# Editing a nanobody against an ArnR1-like winged helix-turn-helix protein

The target is an ArnR1-like winged helix-turn-helix domain-containing protein from a Thermoprotei archaeon.

Target sequence: MKKRSAYDIYADVLKVVKALGYASITKISYGAELPVDRAKKAVNVLLRAGLLEKRVKGGRVFYTVTGRGLEYLEIYFKLKEYLKNVEKSTSNQY

Starting nanobody, numbered sequentially along the chain: DVQLQESGGGLVQAGGSLRLSCAASGSFDDFFNAGWWRQAPGKEREFVARILLRRITQLADSVKGRFTISIDSAENTLALQMNRLKPEDTAVYYCFAENIKTYWGQGTQVTVSS

This is the structural model for those sequences.
């Protein structure tokens, strides 16, 4: 399991939900490479921050990305762009 | 800007197979969502298949059991294996890849004759 910051984990959760449109905790757990308990904690943070929205359909719980969640992903990608060359420069130190 | 280029299209008999490939000017590791859509003449573009975060595979109901999607990291290509082709699979097939925005290829024609 790859070590990720909390911000990386939130981005991965949002990516899964955005691409699927609607996602259950099981799909989030698998797609974001998180144990179910960790996926639930991340989803709770994102719900409280207004980045995800909970939906119930046919007695099943799933989640959708809000407009604020999409803004998070845009900012996240921009931040990762700034650091992109630093990661590659460690491999090119010779 | 990312450039995507499809290849492998062509004319095939019903029941036959084709393998489409999509090459990216960047690494497919940079995209969290990649896949294929198609558009038949006079119809809206429709979803075919995608891979999400290199873990979740989705296929349209109309192609399940016949099509397989994969990413070859060594060759840096996205592939769509199409088996048991039917005339209704005739369309222009477009590769897509998504990060901050969605990039599209120019499309490759697949024609399935009866």

Every structure and binding outcome described here is a computational prediction, not a measurement.

## Candidate 1: F32Y/R55L

The starting nanobody is our first template, the best design so far. Its F32, in CDR1, packs against target K15 and F77. R55, in CDR2, lies along target Y30, G31 and E33, hydrogen-bonding to the Y30 backbone and forming a salt bridge with E33.

F32Y/R55L likely makes the nanobody a much looser binder. No reliable pose emerges. Leucine cannot reproduce arginine's polar bonds, and tyrosine adds a hydroxyl to a packing surface, so either edit could be responsible.

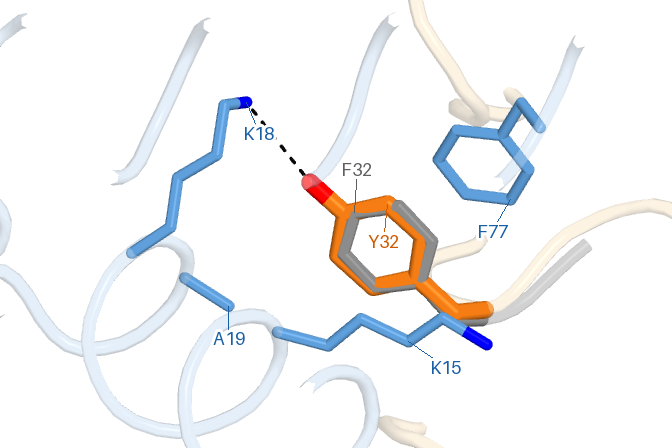
F32Y near target K15, K18, A19 and F77, with the old side chain gray, the new one orange and target residues blue. Here and below, any dashes link polar atoms that lie close in one sampled model; some don't hold up in repeat predictions, and the text doesn't count them.

## Candidate 2: F32L/N99F

This pair changes binder F32, which touches target K15 and F77, and CDR3 residue N99, which also leans on F77.

The variant is predicted to lose affinity, and its placement is again uncertain. Moving an aromatic ring from one loop to the other may spoil the fit around F77, though we cannot separate the two edits.

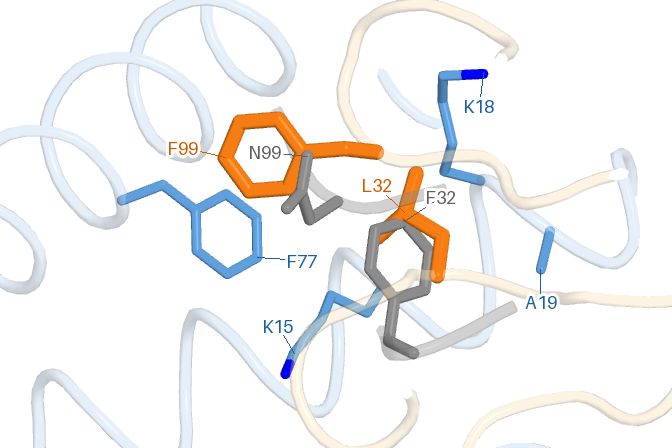
F32L/N99F beside target K15, K18, A19 and F77.

## Candidate 3: R50F/L53H

In CDR2, R50 packs on target A19 and hydrogen-bonds to its backbone, while L53 rests against target K15 and V16.

After R50F/L53H, the binder is expected to show a loss in affinity. There is no trustworthy pose to inspect. Phenylalanine cannot donate the hydrogen bond and histidine is more polar than leucine, and either might matter.

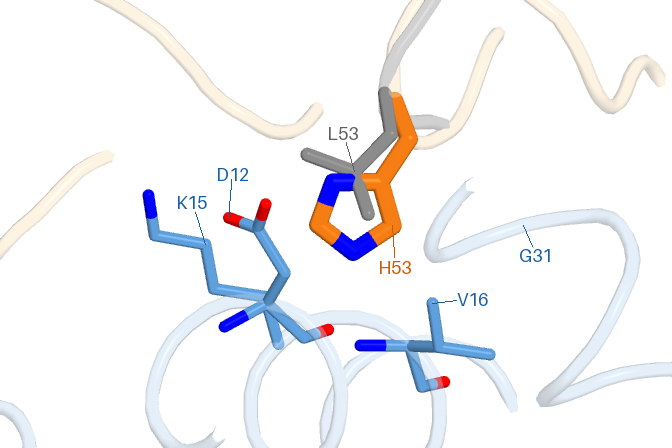
L53H, with the variant overlaid on the template's pose, near target D12, K15, V16 and G31.

## Candidate 4: I100A

I100, in CDR3, sets a branched hydrophobic side chain against target F77.

The predicted effect of I100A on binding is favorable, and this becomes the template. Alanine still packs on F77, although binder L53 loses touch with target V16. A methyl group seems sufficient here, and the isoleucine may have crowded the ring.

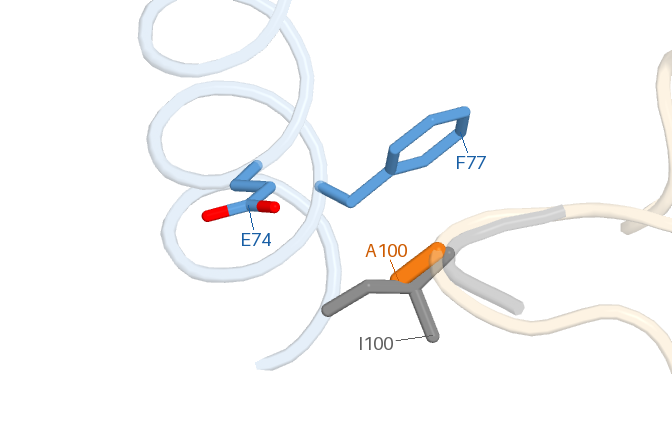
I100A beside target E74 and F77.

## Candidate 5: A100G

This edit removes the methyl group that binder A100 presents to target F77.

The sequence containing A100G is modelled to bind about as tightly as the template, so alanine stays. Glycine only grazes F77 and binder N99 loses its contact with the ring, while binder L52 picks up target V16. Avoiding bulk at 100 appears to matter more than the contact itself.

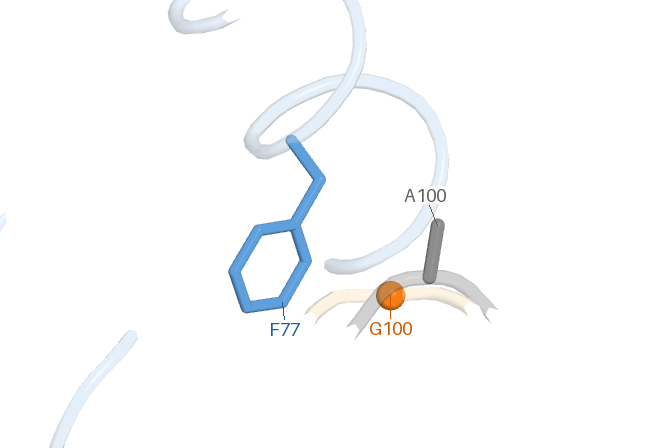
A100G next to target F77.

## Candidate 6: L52I

L52, in CDR2, packs on A19 and L20, a hydrophobic patch on a target helix.

L52I likely makes the nanobody a much tighter binder, and it joins I100A in the template. Isoleucine touches the same residues, but its neighbors shift. Binder N33 now packs on target A19, R55 on G31 and I56 on L20, while binder R50 gives up its packing on A19 and keeps the hydrogen bond. Branching closer to the backbone probably lets the loops seat better.

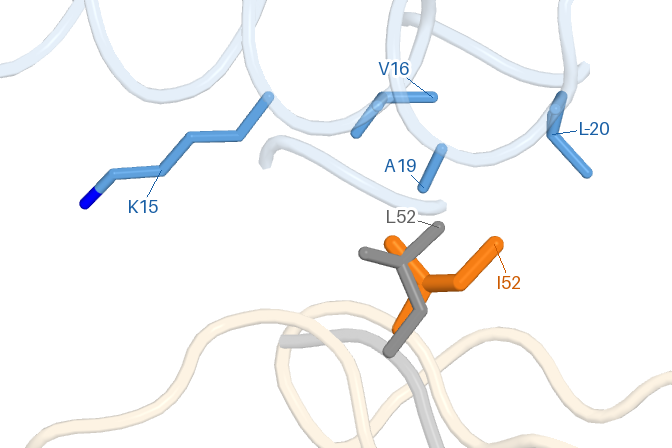
L52I among target K15, V16, A19 and L20.

## Candidate 7: N33S

N33, in CDR1, rests on target A19 in the new template.

The N33S variant is predicted to lose affinity and is set aside. Serine hardly reaches A19, which suggests that asparagine's extra length helps cover this small hydrophobic residue.

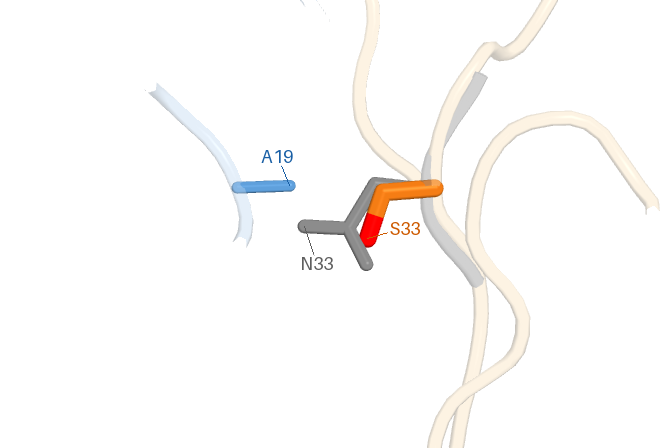
N33S next to target A19.

## Candidate 8: F32D/R50K

Binder F32 now packs on target K15, A19 and F77, and binder R50 hydrogen-bonds to the A19 backbone.

After F32D/R50K, the binder is expected to show a large loss in affinity. Lysine preserves the hydrogen bond, and D32 packs on K15 and forms a salt bridge with it. However, position 32 no longer reaches A19 or F77, binder N33 leaves A19, and the salt bridge from binder E98 to target K18 disappears. The new charge pair probably cannot repay these losses, though R50K may contribute too.

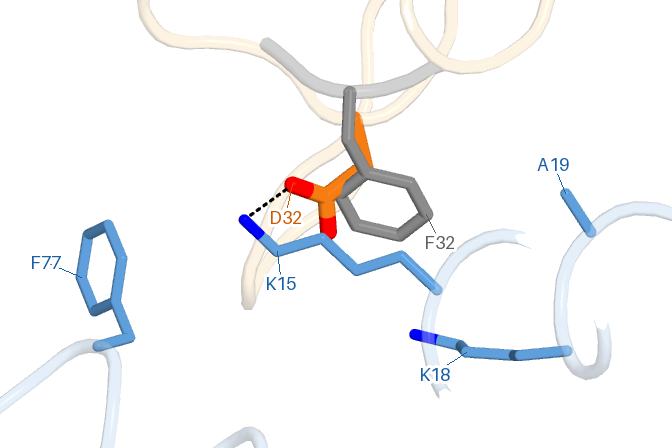
F32D near target K15, K18, A19 and F77.

## Candidate 9: A34V

A34, in CDR1, makes no consistent contact with the target.

The computed effect of A34V on binding is neutral, and the template is unchanged. Valine makes no lasting contact either, so the added bulk seems to be accommodated away from the interface.

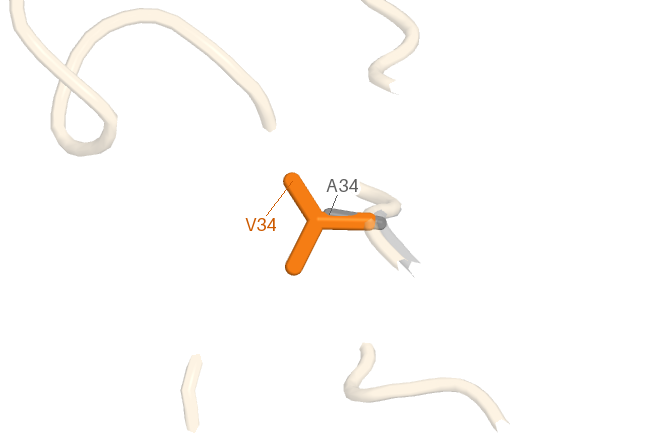
A34V, with no target residue near enough to be drawn.

## Candidate 10: Q58F

Q58, in CDR2, packs against target L20.

The sequence containing Q58F is modelled to bind much more loosely. Phenylalanine still touches L20, so the contacts do not explain the drop. A hydrophobic neighbor is evidently no guarantee that a rigid aromatic ring will suit a position.

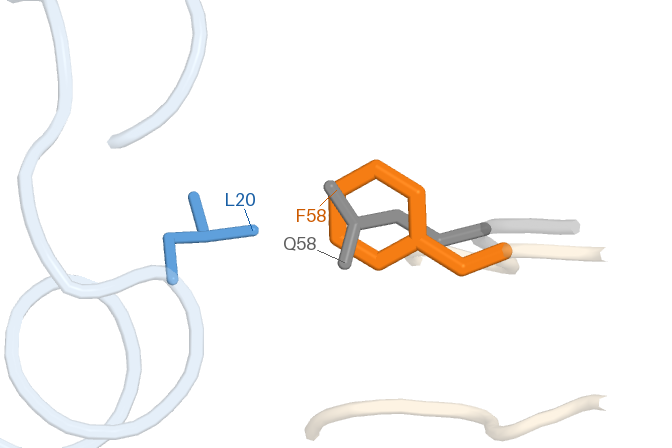
Q58F beside target L20.

## Candidate 11: F32V/R50M

Both edits are to aliphatic side chains. They replace binder F32, on target K15, A19 and F77, and binder R50, the hydrogen-bond donor to A19.

F32V/R50M likely makes the nanobody a far looser binder. Valine retains K15 and F77 but misses A19, and methionine only brushes A19, without the hydrogen bond. A backbone hydrogen bond between binder R55 and target Y30 also goes. Both edits withdraw from A19, a plausible cause that we cannot assign to either alone.

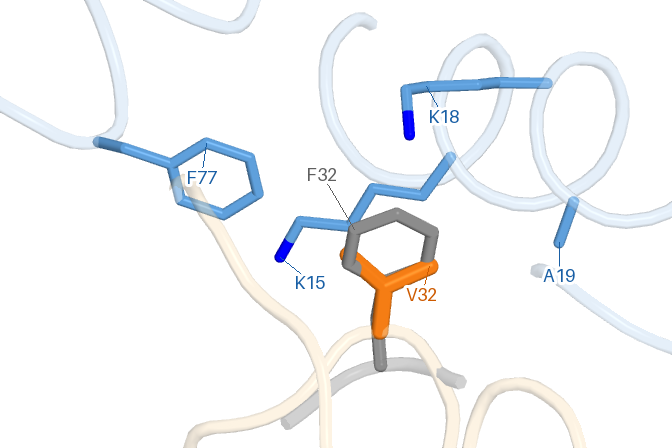
F32V near target K15, K18, A19 and F77.

## Candidate 12: Q58E

Here binder Q58, which touches target L20, gains a negative charge with little change in shape.

The Q58E variant is predicted to keep roughly the template's affinity, and glutamine is retained. Glutamate packs on L20 as before. Taken with Q58F, this suggests that a flexible polar side chain suits the position, charged or not.

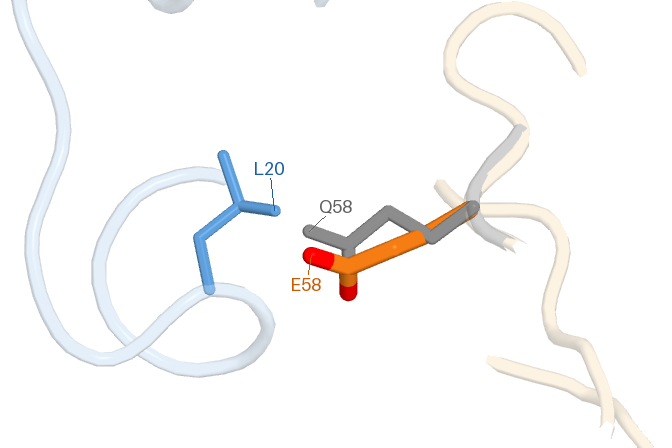
Q58E beside target L20.

## Candidate 13: N99G

This edit strips away the side chain of binder N99, which lies against target F77.

After N99G, the binder is expected to show parity in affinity with the template, which stays as it is. Glycine scarcely touches F77, so the asparagine contact appears to be worth little.

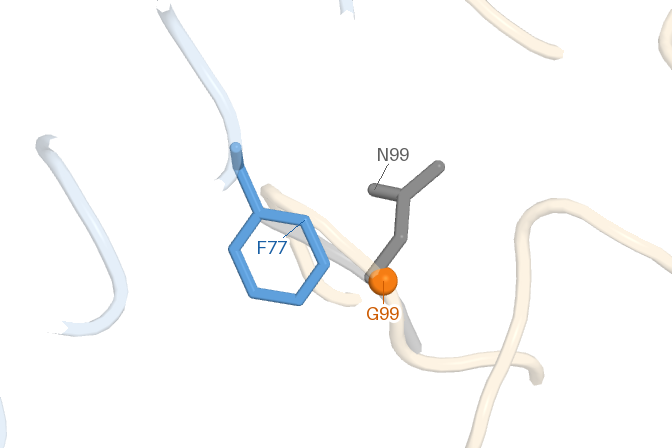
N99G next to target F77.

## Candidate 14: E98W

E98, in CDR3, forms a salt bridge with target K18.

The predicted effect of E98W on binding is strongly detrimental, and the nanobody no longer has a well-defined pose. Tryptophan removes the charge partner for K18 and adds considerable bulk. Either could account for the result.

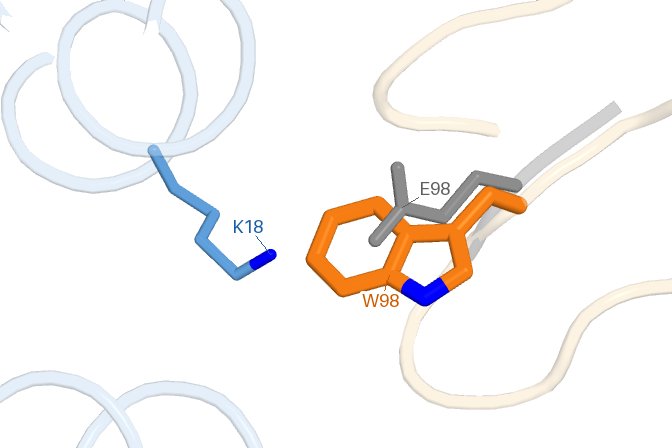
E98W beside target K18.

## Candidate 15: L53F

In the current template, binder L53 packs on target D12 and K15.

The sequence containing L53F is modelled to bind more loosely. Phenylalanine keeps those contacts and reaches target V16, but binder R55 loses a backbone hydrogen bond with target Y30. The stiff ring may win its extra contact by nudging CDR2 out of position.

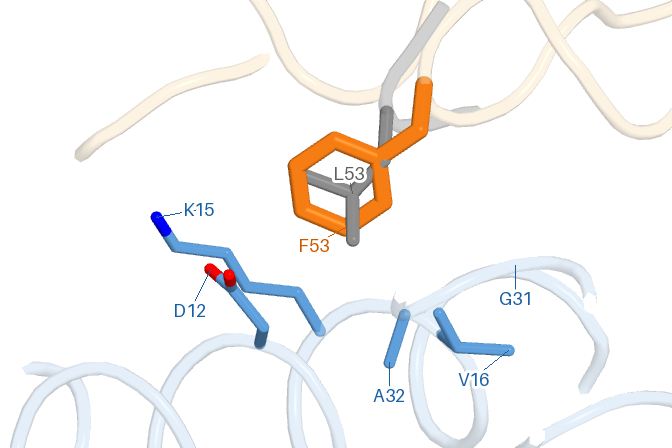
L53F among target D12, K15, V16, G31 and A32.

## Candidate 16: D30E

D30, in CDR1, forms a salt bridge with target K84.

D30E likely makes the binder neither tighter nor looser, so aspartate stays. Glutamate forms the same bridge, and the flexible lysine presumably adjusts to the longer acid.

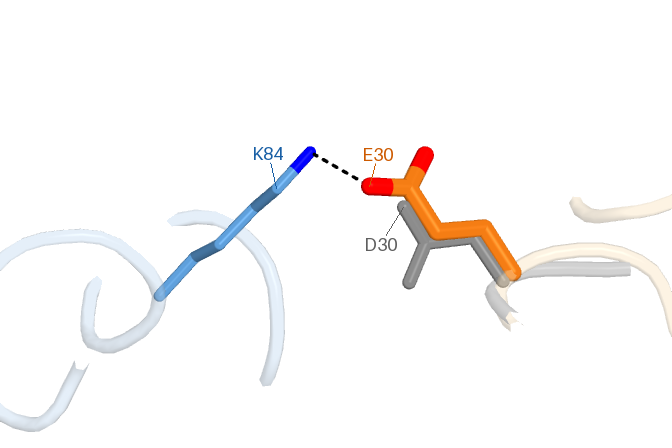
D30E beside target K84.

## Candidate 17: F32D

This time aspartate replaces binder F32, the ring against target K15, A19 and F77, with R50 left intact.

The F32D variant is predicted to lose a great deal of affinity. D32 touches only K15, now without a salt bridge. Binder N33 leaves A19, binder E98 parts from target K18, and binder R55 loses a backbone hydrogen bond with target Y30. F32D is thus enough to explain the outcome of candidate 8, and the ring seems to support contacts well beyond its own.

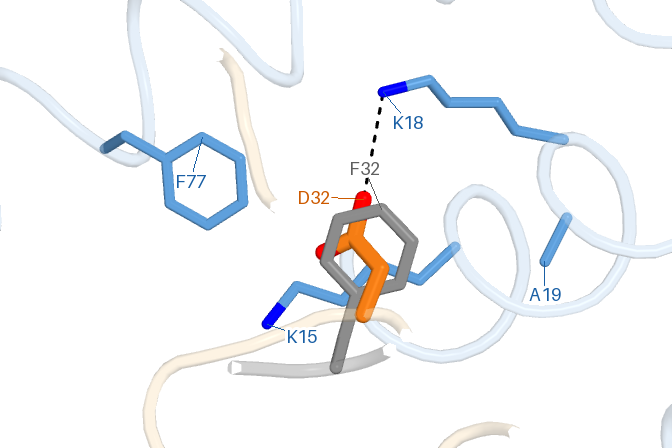
F32D alone, near target K15, K18, A19 and F77.

## Candidate 18: L53M/N99G

Binder L53 packs on target D12 and K15, and binder N99 on target F77.

After L53M/N99G, the binder is expected to show a gain in affinity, and both edits are kept. Methionine retains D12 and K15 and extends to target V16 and G31, while G99 makes only glancing contact with F77. Since N99G alone was neutral on this template, L53M probably supplies the gain. Unlike phenylalanine, its flexible chain fills the space with R55's hydrogen bonds to Y30 intact.

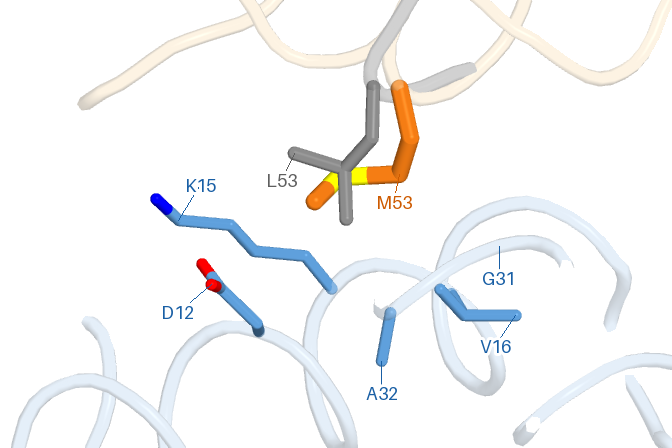
L53M among target D12, K15, V16, G31 and A32.

## The resulting design

The best design overall carries L52I/L53M/N99G/I100A. It is predicted to bind far more tightly than the starting nanobody, with a confidently modelled interface.

Final sequence: DVQLQESGGGLVQAGGSLRLSCAASGSFDDFFNAGWWRQAPGKEREFVARIIMRRITQLADSVKGRFTISIDSAENTLALQMNRLKPEDTAVYYCFAEGAKTYWGQGTQVTVSS

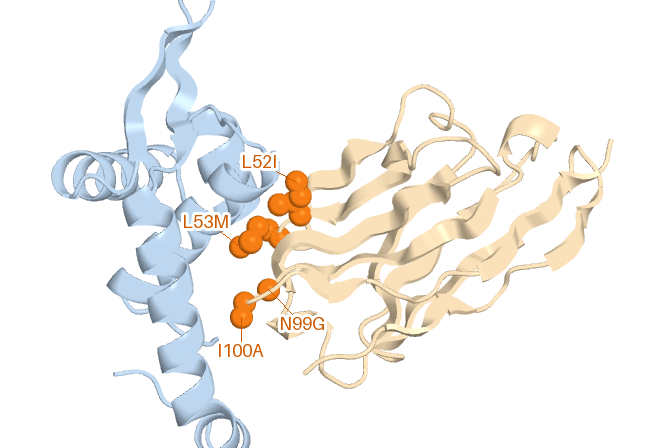
The whole final complex, with the target pale blue, the binder pale orange and side chains that differ from the start as orange spheres.

## What this target wants from a binder

The predictions favor close hydrophobic packing on the target helix bearing K15, V16, A19 and L20. Binder F32 bridges K15 and A19 to F77, and every candidate that replaces it fares worse, although only aspartate is tried alone. Isoleucine is preferred to leucine at 52, against A19 and L20, and asparagine to serine at 33. At 53, flexible methionine appears to fit best between D12, K15, V16 and G31.

Polar contacts surround this packing. Binder E98 pairs with target K18, and either acid at binder position 30 pairs with target K84. Binder R50 hydrogen-bonds to the A19 backbone, while binder R55 engages target Y30 and E33, with I56 packing alongside. Neither arginine is edited alone, so their individual worth remains uncertain.

Near target F77, the predictions favor alanine or glycine at binder position 100 and tolerate glycine at 99. They argue against an acid at 32, phenylalanine at 53 or 58, and tryptophan at 98. On this surface, modest changes in aliphatic shape are predicted to serve better than added aromatic bulk.